Q: A tryptophan sits on a strand in the binding site of this CoA pyrophosphatase from Gammaproteobacteria, and a 73-residue minibinder lies against it.

The target: MTMTDWEARLRRALADTSEQPPRPMARLELPLNMDKLLLTPALMKSLRPAAVLAPVIRRPGGLTLMFTVRADHLRSHKGQISFPGGRRDEGDASSAANALREAEEEVALPPASVEVIGYLDDYPTMTRYLVTPVVGIVSGEPPIHPCEDEVAEIFEVPLDYVLDLKNFERKLLSNEGLNVPFFEVNWGRHRIWGATAGMLWNFANKVAAV

The starting binder: DSEEILEFFFEEFADDDDDDGEFSTDDLAYLAKIFGGGNKDFLPFLLKLFPKFNSNGTITFEEFLEAFREYLR

The two are predicted to dock like this:
């Protein structure tokens, strides 16, 4: 499938998506009792808004999806793989504005280089965030680089690999009655799992449906 | 195994690292809903955390992690 065919497919898959919250989360495979949260409007309303950018990058060899590796000196975690993003602040006019601001801060991605083409389903986290994944096509090969205070590394995965459902592994973390199901996608030395892989699973399924 | 669950939880907190990250009573109530219904010993874990909350109704992320590591053991 050519780059032009992939872009057309992405646009079709996301054509009817919007940033109007709350979005249905019926197709997410959520860990623990989180699926019961979808039936509790007060709890859903209590979730803190956040956004991430899923940046689809035009490269000479085809489309890639870019990810960040978090810096070890940050107290929250070590080497975790995620999309650029963060919680919404008062200055963010939309989820797209939130995602673009965070991407500029974390990887120097100019907002003007990004065409937002749609949204994935909102992802509720174990830390009481409701994350809106914003999908954008990046043009012009901007000189992106990690912000050393927040991001240790940037890497890219071919889009056709990371959106191929066959590359997803279903796994289970178990500890004496505690069960945490999750998805995992591996690319070289990079282990993509947790919420990021859950968002990728949602993305891949939307694309597969068209 | 136990440390992988903790790494999973760490990923969720990464979005909040510009502050030192504090855990509120709302965060605890949310975790109770997520982990409730059949998880081993979760109520004792909640009871262990509750006295550690300060007058602003929060605990530090480090205090939460220390307790959560013991819950996973």
């Amino acid at each position: 499938m050519t780059m032009t065919d992939w872009e057309a497919r992405l646009r079709r898959a996301l054509a009817d998506t919007s940033e109007q919250p709350p979005r249905p989360m019926a197709r997410l495979e959520l860990p623990l009792n989180m699926d019961k949260l979808l039936l509790t409007p007060a709890l859903m309303k209590s979730l803190r808004p956040a956004a991430v950018l899923a940046p689809v990058i035009r490269r000479p060899g085809g489309l890639t999806l870019m990810f960040t590796v978090r810096a070890d000196h940050l107290r929250s975690h070590k080497g975790q793989i995620s999309f650029p993003g963060g919680r919404r602040d008062e200055g963010d006019a939309s989820s797209a504005a939130n995602a673009l601001r965070e991407a500029e801060e974390e990887v120097a991605l100019p907002p003007a280089s990004v065409e937002v083409i749609g949204y994935l389903d909102d992802y509720p986290t174990m830390t009481r965030y409701l994350v809106t994944p914003v999908v954008g096509i990046v043009s012009g090969e901007p000189p992106i680089h990690p912000c050393e205070d927040e991001v240790a590394e940037i890497f890219e995965v071919p889009l056709d690999y990371v959106l191929d459902l066959k590359n997803f592994e279903r796994k289970l973390l178990s500890n004496e009655g505690l069960n945490v199901p999750f998805f995992e996608v591996n690319w070289g030395r990079h282990r993509i799992w947790g919420a990021t892989a859950g968002m990728l699973w949602n993305f891949a399924n939307k694309v597969a449906a068209v | 195994d136990s440390e992988e669950i903790l790494e999973f939880f760490f990923e969720e907190f990464a979005d909040d690292d510009d502050d030192d990250g504090e855990f509120s009573t709302d965060d605890l109530a949310y975790l109770a809903k997520i982990f409730g219904g059949g998880n081993k010993d979760f109520l004792p874990f909640l009871l262990k955390l509750f006295p550690k909350f300060n007058s602003n109704g929060t605990i530090t992320f480090e205090e939460f992690l220390e307790a959560f590591r013991e819950y996973l053991r």

How do they meet?

A: The binder's first helix covers that tryptophan, target W193, and its second lies against target M126 and R128. Nothing here has been made or assayed; structures and binding effects alike are predictions. Each mutant carries substitutions in the binder, made on the best design so far and compared with it.

Q: What does E4Q/A14V/D18S/Y30M do to binding?

A: Predicted binding becomes much weaker. In the starting binder, E4 forms a salt bridge with target R191, while Y30 lies against target L47, M126 and R128 and hydrogen-bonds to the T125 backbone. Glutamine lacks the charge and methionine the ring, but the mutant's placement is too uncertain to blame either.

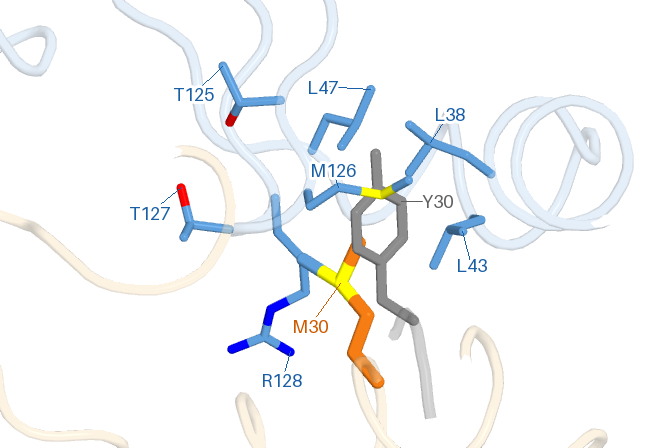
Y30M near target L47, M126 and R128, with the old side chain gray, the new one orange and target residues blue. Only one of the repeated predictions is pictured each time, with dashes for its possible hydrogen bonds; the text follows the consensus of the predictions, so the two can differ.

Q: How does F8M/A14I/Y30F affect affinity?

A: Predicted affinity barely changes. M8 keeps F8's contacts with target V180, F182 and W193, and position 14 moves from target H77 to Y129. F30 loses the hydrogen bond but keeps the packing, suggesting the ring matters more than the hydroxyl. The starting design stays.

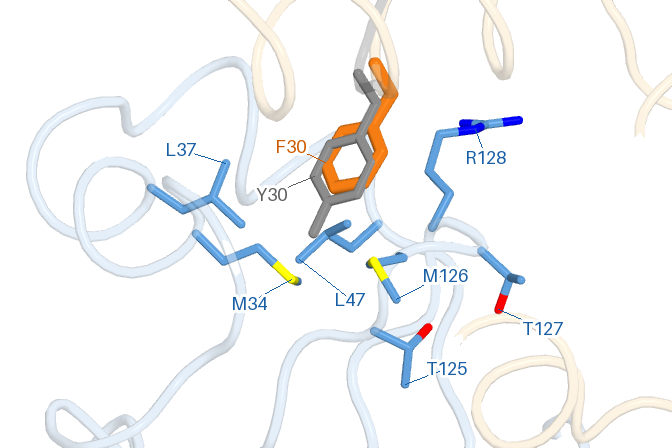
Y30F among target L37, L47, M126 and R128.

Q: Is F8N/D17H/D27Y/N39M harmful or helpful?

A: Very harmful, the predictions say. No reliable pose emerges, so the reasons are inferred: F8N puts a small polar group on the hydrophobic patch around target W193, and D27Y removes the second helix's salt bridges to target R48 and R128.

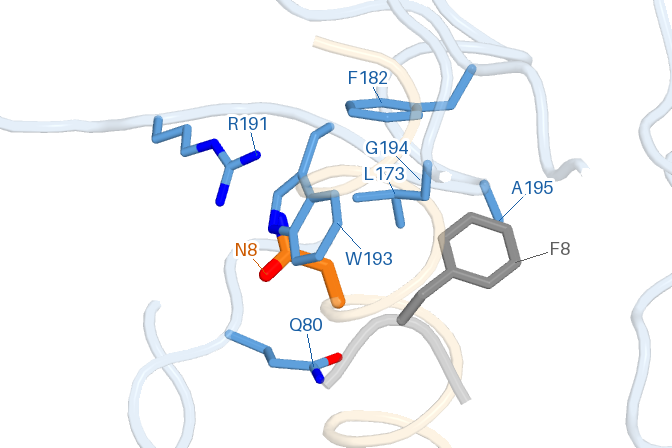
F8N near target F182 and W193, with the mutant laid onto the earlier design's pose.

Q: What follows for binding from E4L/E11Y/D26Y?

A: It is predicted to weaken greatly. Leucine cannot replace E4's salt bridge to target R191, and tyrosine may be too bulky where first-helix E11 meets target Q80. Without a dependable structure, both remain guesses.

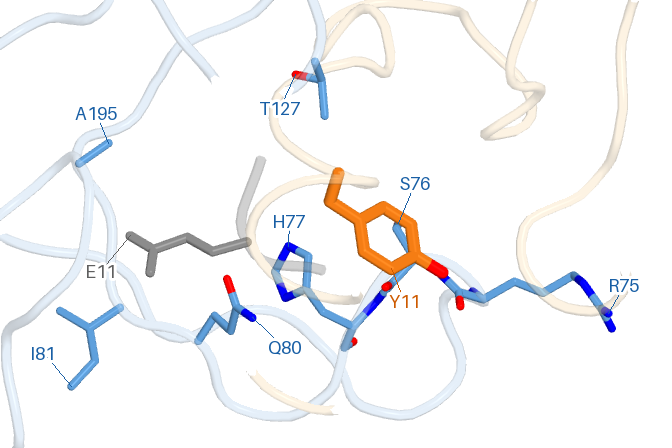
E11Y near target H77 and Q80, with the mutant laid onto the earlier design's pose.

Q: Evaluate the effect of I5F/E11I/D27E on affinity.

A: Computed affinity drops sharply, and the binder's position becomes unclear. Binder I5 normally rests on target L173 and N175. Isoleucine adds branching beside target Q80, and E27 keeps its charge but reaches farther, perhaps fitting target R48 and R128 poorly.

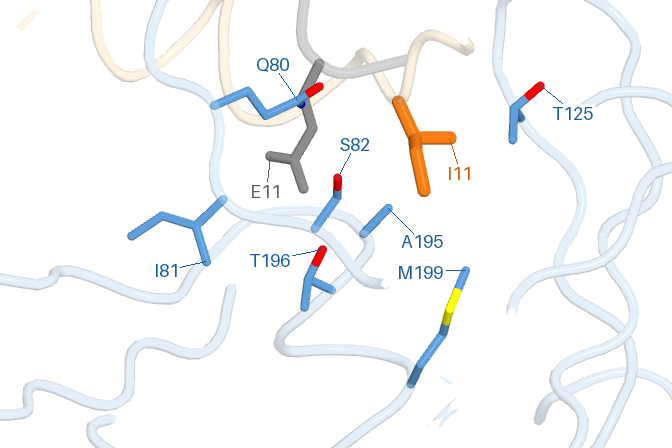
E11I near target Q80, S82 and A195.

Q: Does I5V/E7D/F13N/L72Y help or harm?

A: It is predicted to harm. The three first-helix substitutions shrink side chains that touch target L173, W193 and T127, respectively. Lost packing is plausible, though no trustworthy pose confirms it.

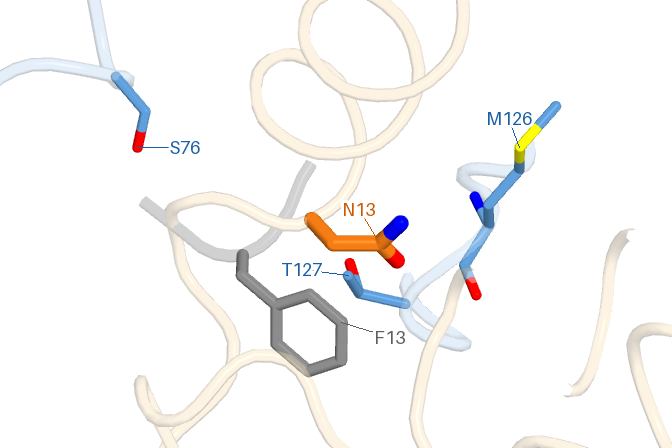
F13N beside target M126 and T127.

Q: What consequence does E4V/D19N/L72Y have?

A: Modelled binding becomes far weaker, with no settled arrangement. Two salt bridges lose their acids: binder E4's with target R191, and loop residue D19's with target R87. Binder L72 hydrogen-bonds to target N175 through its backbone, so tyrosine's effect there is unclear.

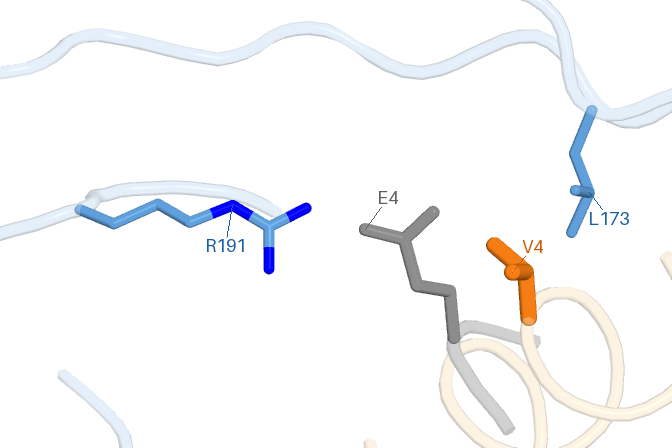
E4V beside target L173 and R191.

Q: Where does E7H/D27Q/L31F leave affinity?

A: Much lower, by prediction. Histidine replaces the glutamate lying on target W193, and phenylalanine enlarges a residue that only grazes target M126. Losing D27's charge beside two target arginines is a likely cost, but the new contacts cannot be read reliably.

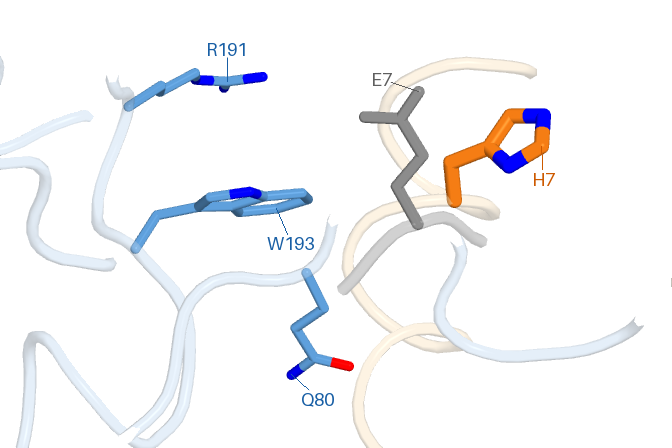
E7H near target Q80, R191 and W193.

Q: Is D15M/D16V/S24D helpful or harmful?

A: Very helpful, according to the predictions. At the end of the first helix, D15 only brushes target R70; M15 packs against target V52, S82 and M199, and its backbone hydrogen-bonds to R70. V16 gives up D16's salt bridge to target R87, but nestles against target A50, G86 and Y129 and pairs backbone to backbone with R87. In the loop, D24 gains a salt bridge to target R128.

This part of the site apparently suits hydrophobic side chains better than acids, which are costly to bury, although the three substitutions share the credit. This becomes the best design so far.

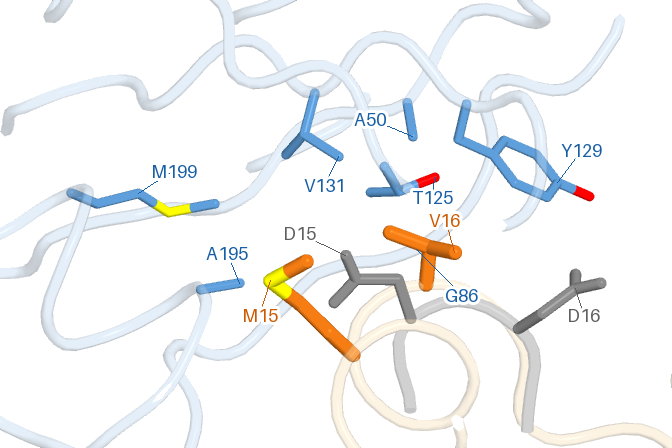
D15M/D16V among target A50, G86, Y129 and M199, with the old binder laid onto the new pose.

Q: What does I5Y/D19N/E62A do to binding?

A: Predicted binding is essentially unchanged. Y5 keeps I5's contacts with target L173 and V180, adds N175 and L178, and hydrogen-bonds to the L178 backbone. Binder D19, by now hardly reaching target R87, becomes an asparagine that hydrogen-bonds to target H73, while A62 loses most of E62's contact with target L74. Gains and losses may cancel, and none of these is kept.

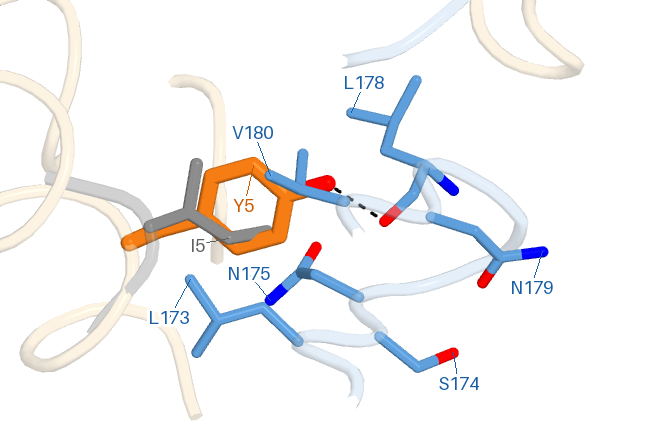
I5Y beside target L173, N175, L178 and V180.

Q: Evaluate E11K/D24N/D27L/F35H for affinity.

A: Affinity is expected to fall steeply. No convincing pose is found, but removing both acids that pair with target R128 is a plausible cause. The mutant also puts a long lysine beside target Q80, and a more polar ring where binder F35 meets target L32 and L178.

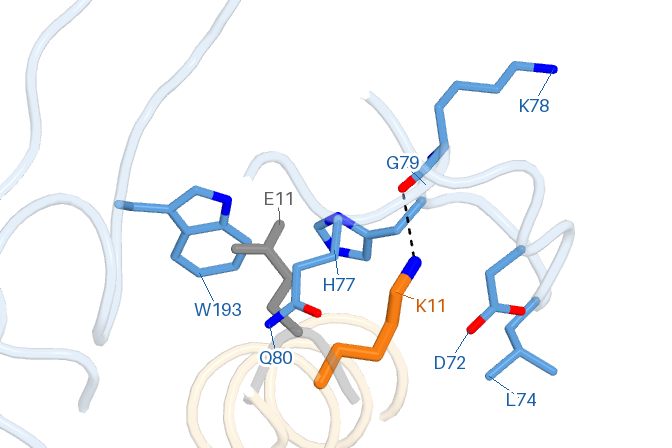
E11K near target L74, Q80 and W193.

Q: Is D1L/E7H/D17M/D24E harmful or helpful?

A: Strongly harmful, as modelled. Binder D1 and D17 have only glancing contacts beforehand. Histidine may sit poorly on target W193, or the longer E24 may misplace its charge at target R128; the pose is too doubtful to tell.

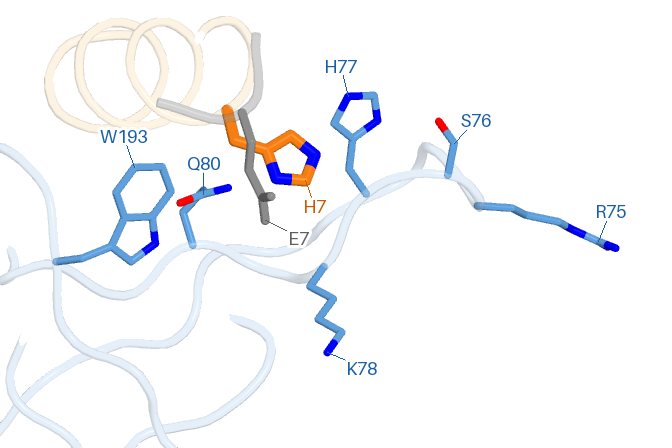
E7H near target H77, Q80 and W193.

Q: What consequence does F10Y/E11A/F13K/A14I have for binding?

A: Predicted binding becomes stronger. Along the first helix, Y10 stays on target L74 and Q80, and A11 still touches Q80 with a far smaller side chain. K13 and I14 turn marginal contacts into packing, K13 against target T127 and I14 against target R70 and Q80. Nearby, binder V16 gains target V131 and D17 hydrogen-bonds to target Y129, though M15 loses target V52. Alanine may let the helix settle more snugly, but no substitution is isolated. All four join the best design so far.

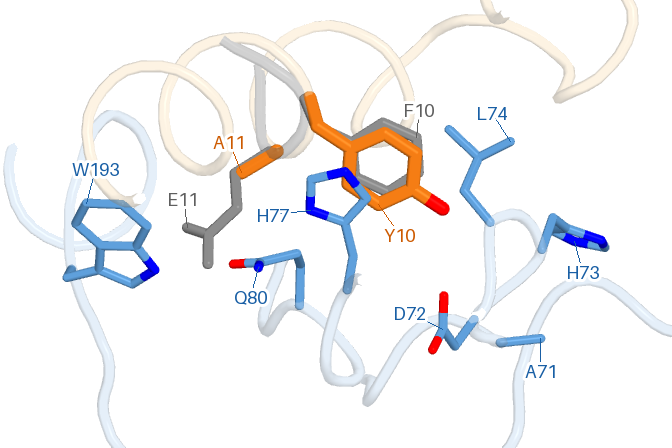
F10Y/E11A near target L74, Q80 and W193.

Q: How does L6M/D27N/G37D affect affinity?

A: Computed affinity decreases greatly. Position 6 has no lasting target contact either way, and D37 merely skims target N33. N27 has nearly aspartate's shape without its charge, and both salt bridges, to target R48 and R128, disappear. That is the likeliest cause, though the accompanying substitutions could affect the fold.

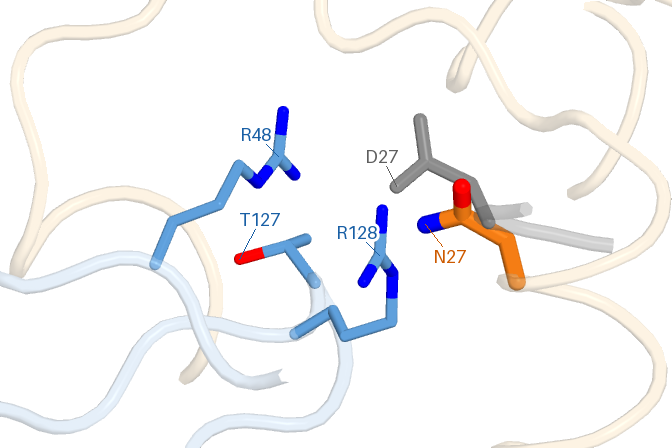
D27N beside target R48, T127 and R128.

Q: Does E3Y/A11V/Y30L/L31F help or harm?

A: It is predicted to harm considerably. L30 keeps target L43 and M126 but loses Y30's contacts with target L47 and R128 and its hydrogen bond to the T125 backbone. V11 still touches target Q80, while Y3 and F31 offer little or no contact. Elsewhere, binder K13 comes near the like-charged target R48, and binder K40 loses its salt bridge to target E176. The missing ring at 30 probably contributes.

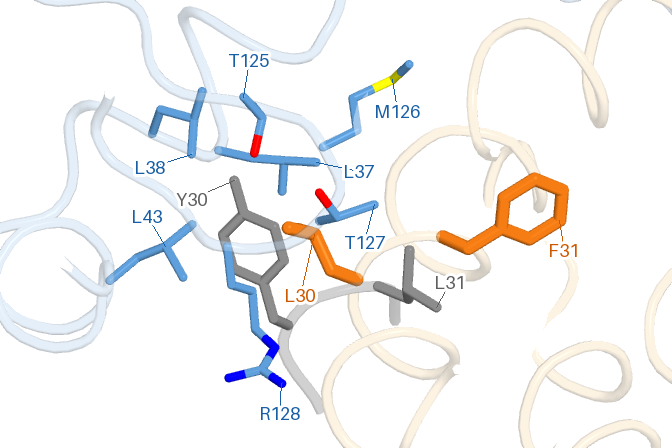
Y30L/L31F near target L43, M126 and R128.

Q: Which design is best overall?

A: The one carrying F10Y/E11A/F13K/A14I/D15M/D16V/S24D. Its interface is modelled with confidence, and it is predicted to bind far better than the starting design.

Its sequence: DSEEILEFFYAEKIMVDDDDGEFDTDDLAYLAKIFGGGNKDFLPFLLKLFPKFNSNGTITFEEFLEAFREYLR

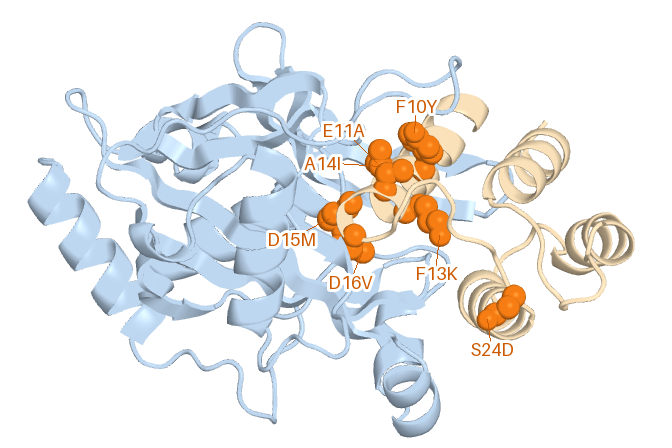
The whole final complex, target pale blue and binder pale orange, with side chains that differ from the start as orange spheres.

Q: What does this target want from a binder?

A: The predictions favor hydrophobic side chains along the binder's first helix: phenylalanine or methionine at 8 against target F182 and W193, isoleucine at 14, methionine at 15 toward target M199, and valine at 16 toward target A50 and Y129. They favor alanine at 11, beside target Q80, and an aromatic ring at 30 over target L47, M126 and R128, with the hydroxyl apparently optional.

They also favor acids facing the target's arginines: binder E4 at R191, D24 at R128, and D27 between R48 and R128. Every mutant that replaces one of these acids is predicted to bind much more weakly, even when glutamate stands in for aspartate.

What to avoid is less certain, because substitutions always come in groups. The predictions argue against losing those acids or E7, keeping acids at 15 and 16, making 8 polar, putting bulky or branched residues at 11, and removing the ring at 30.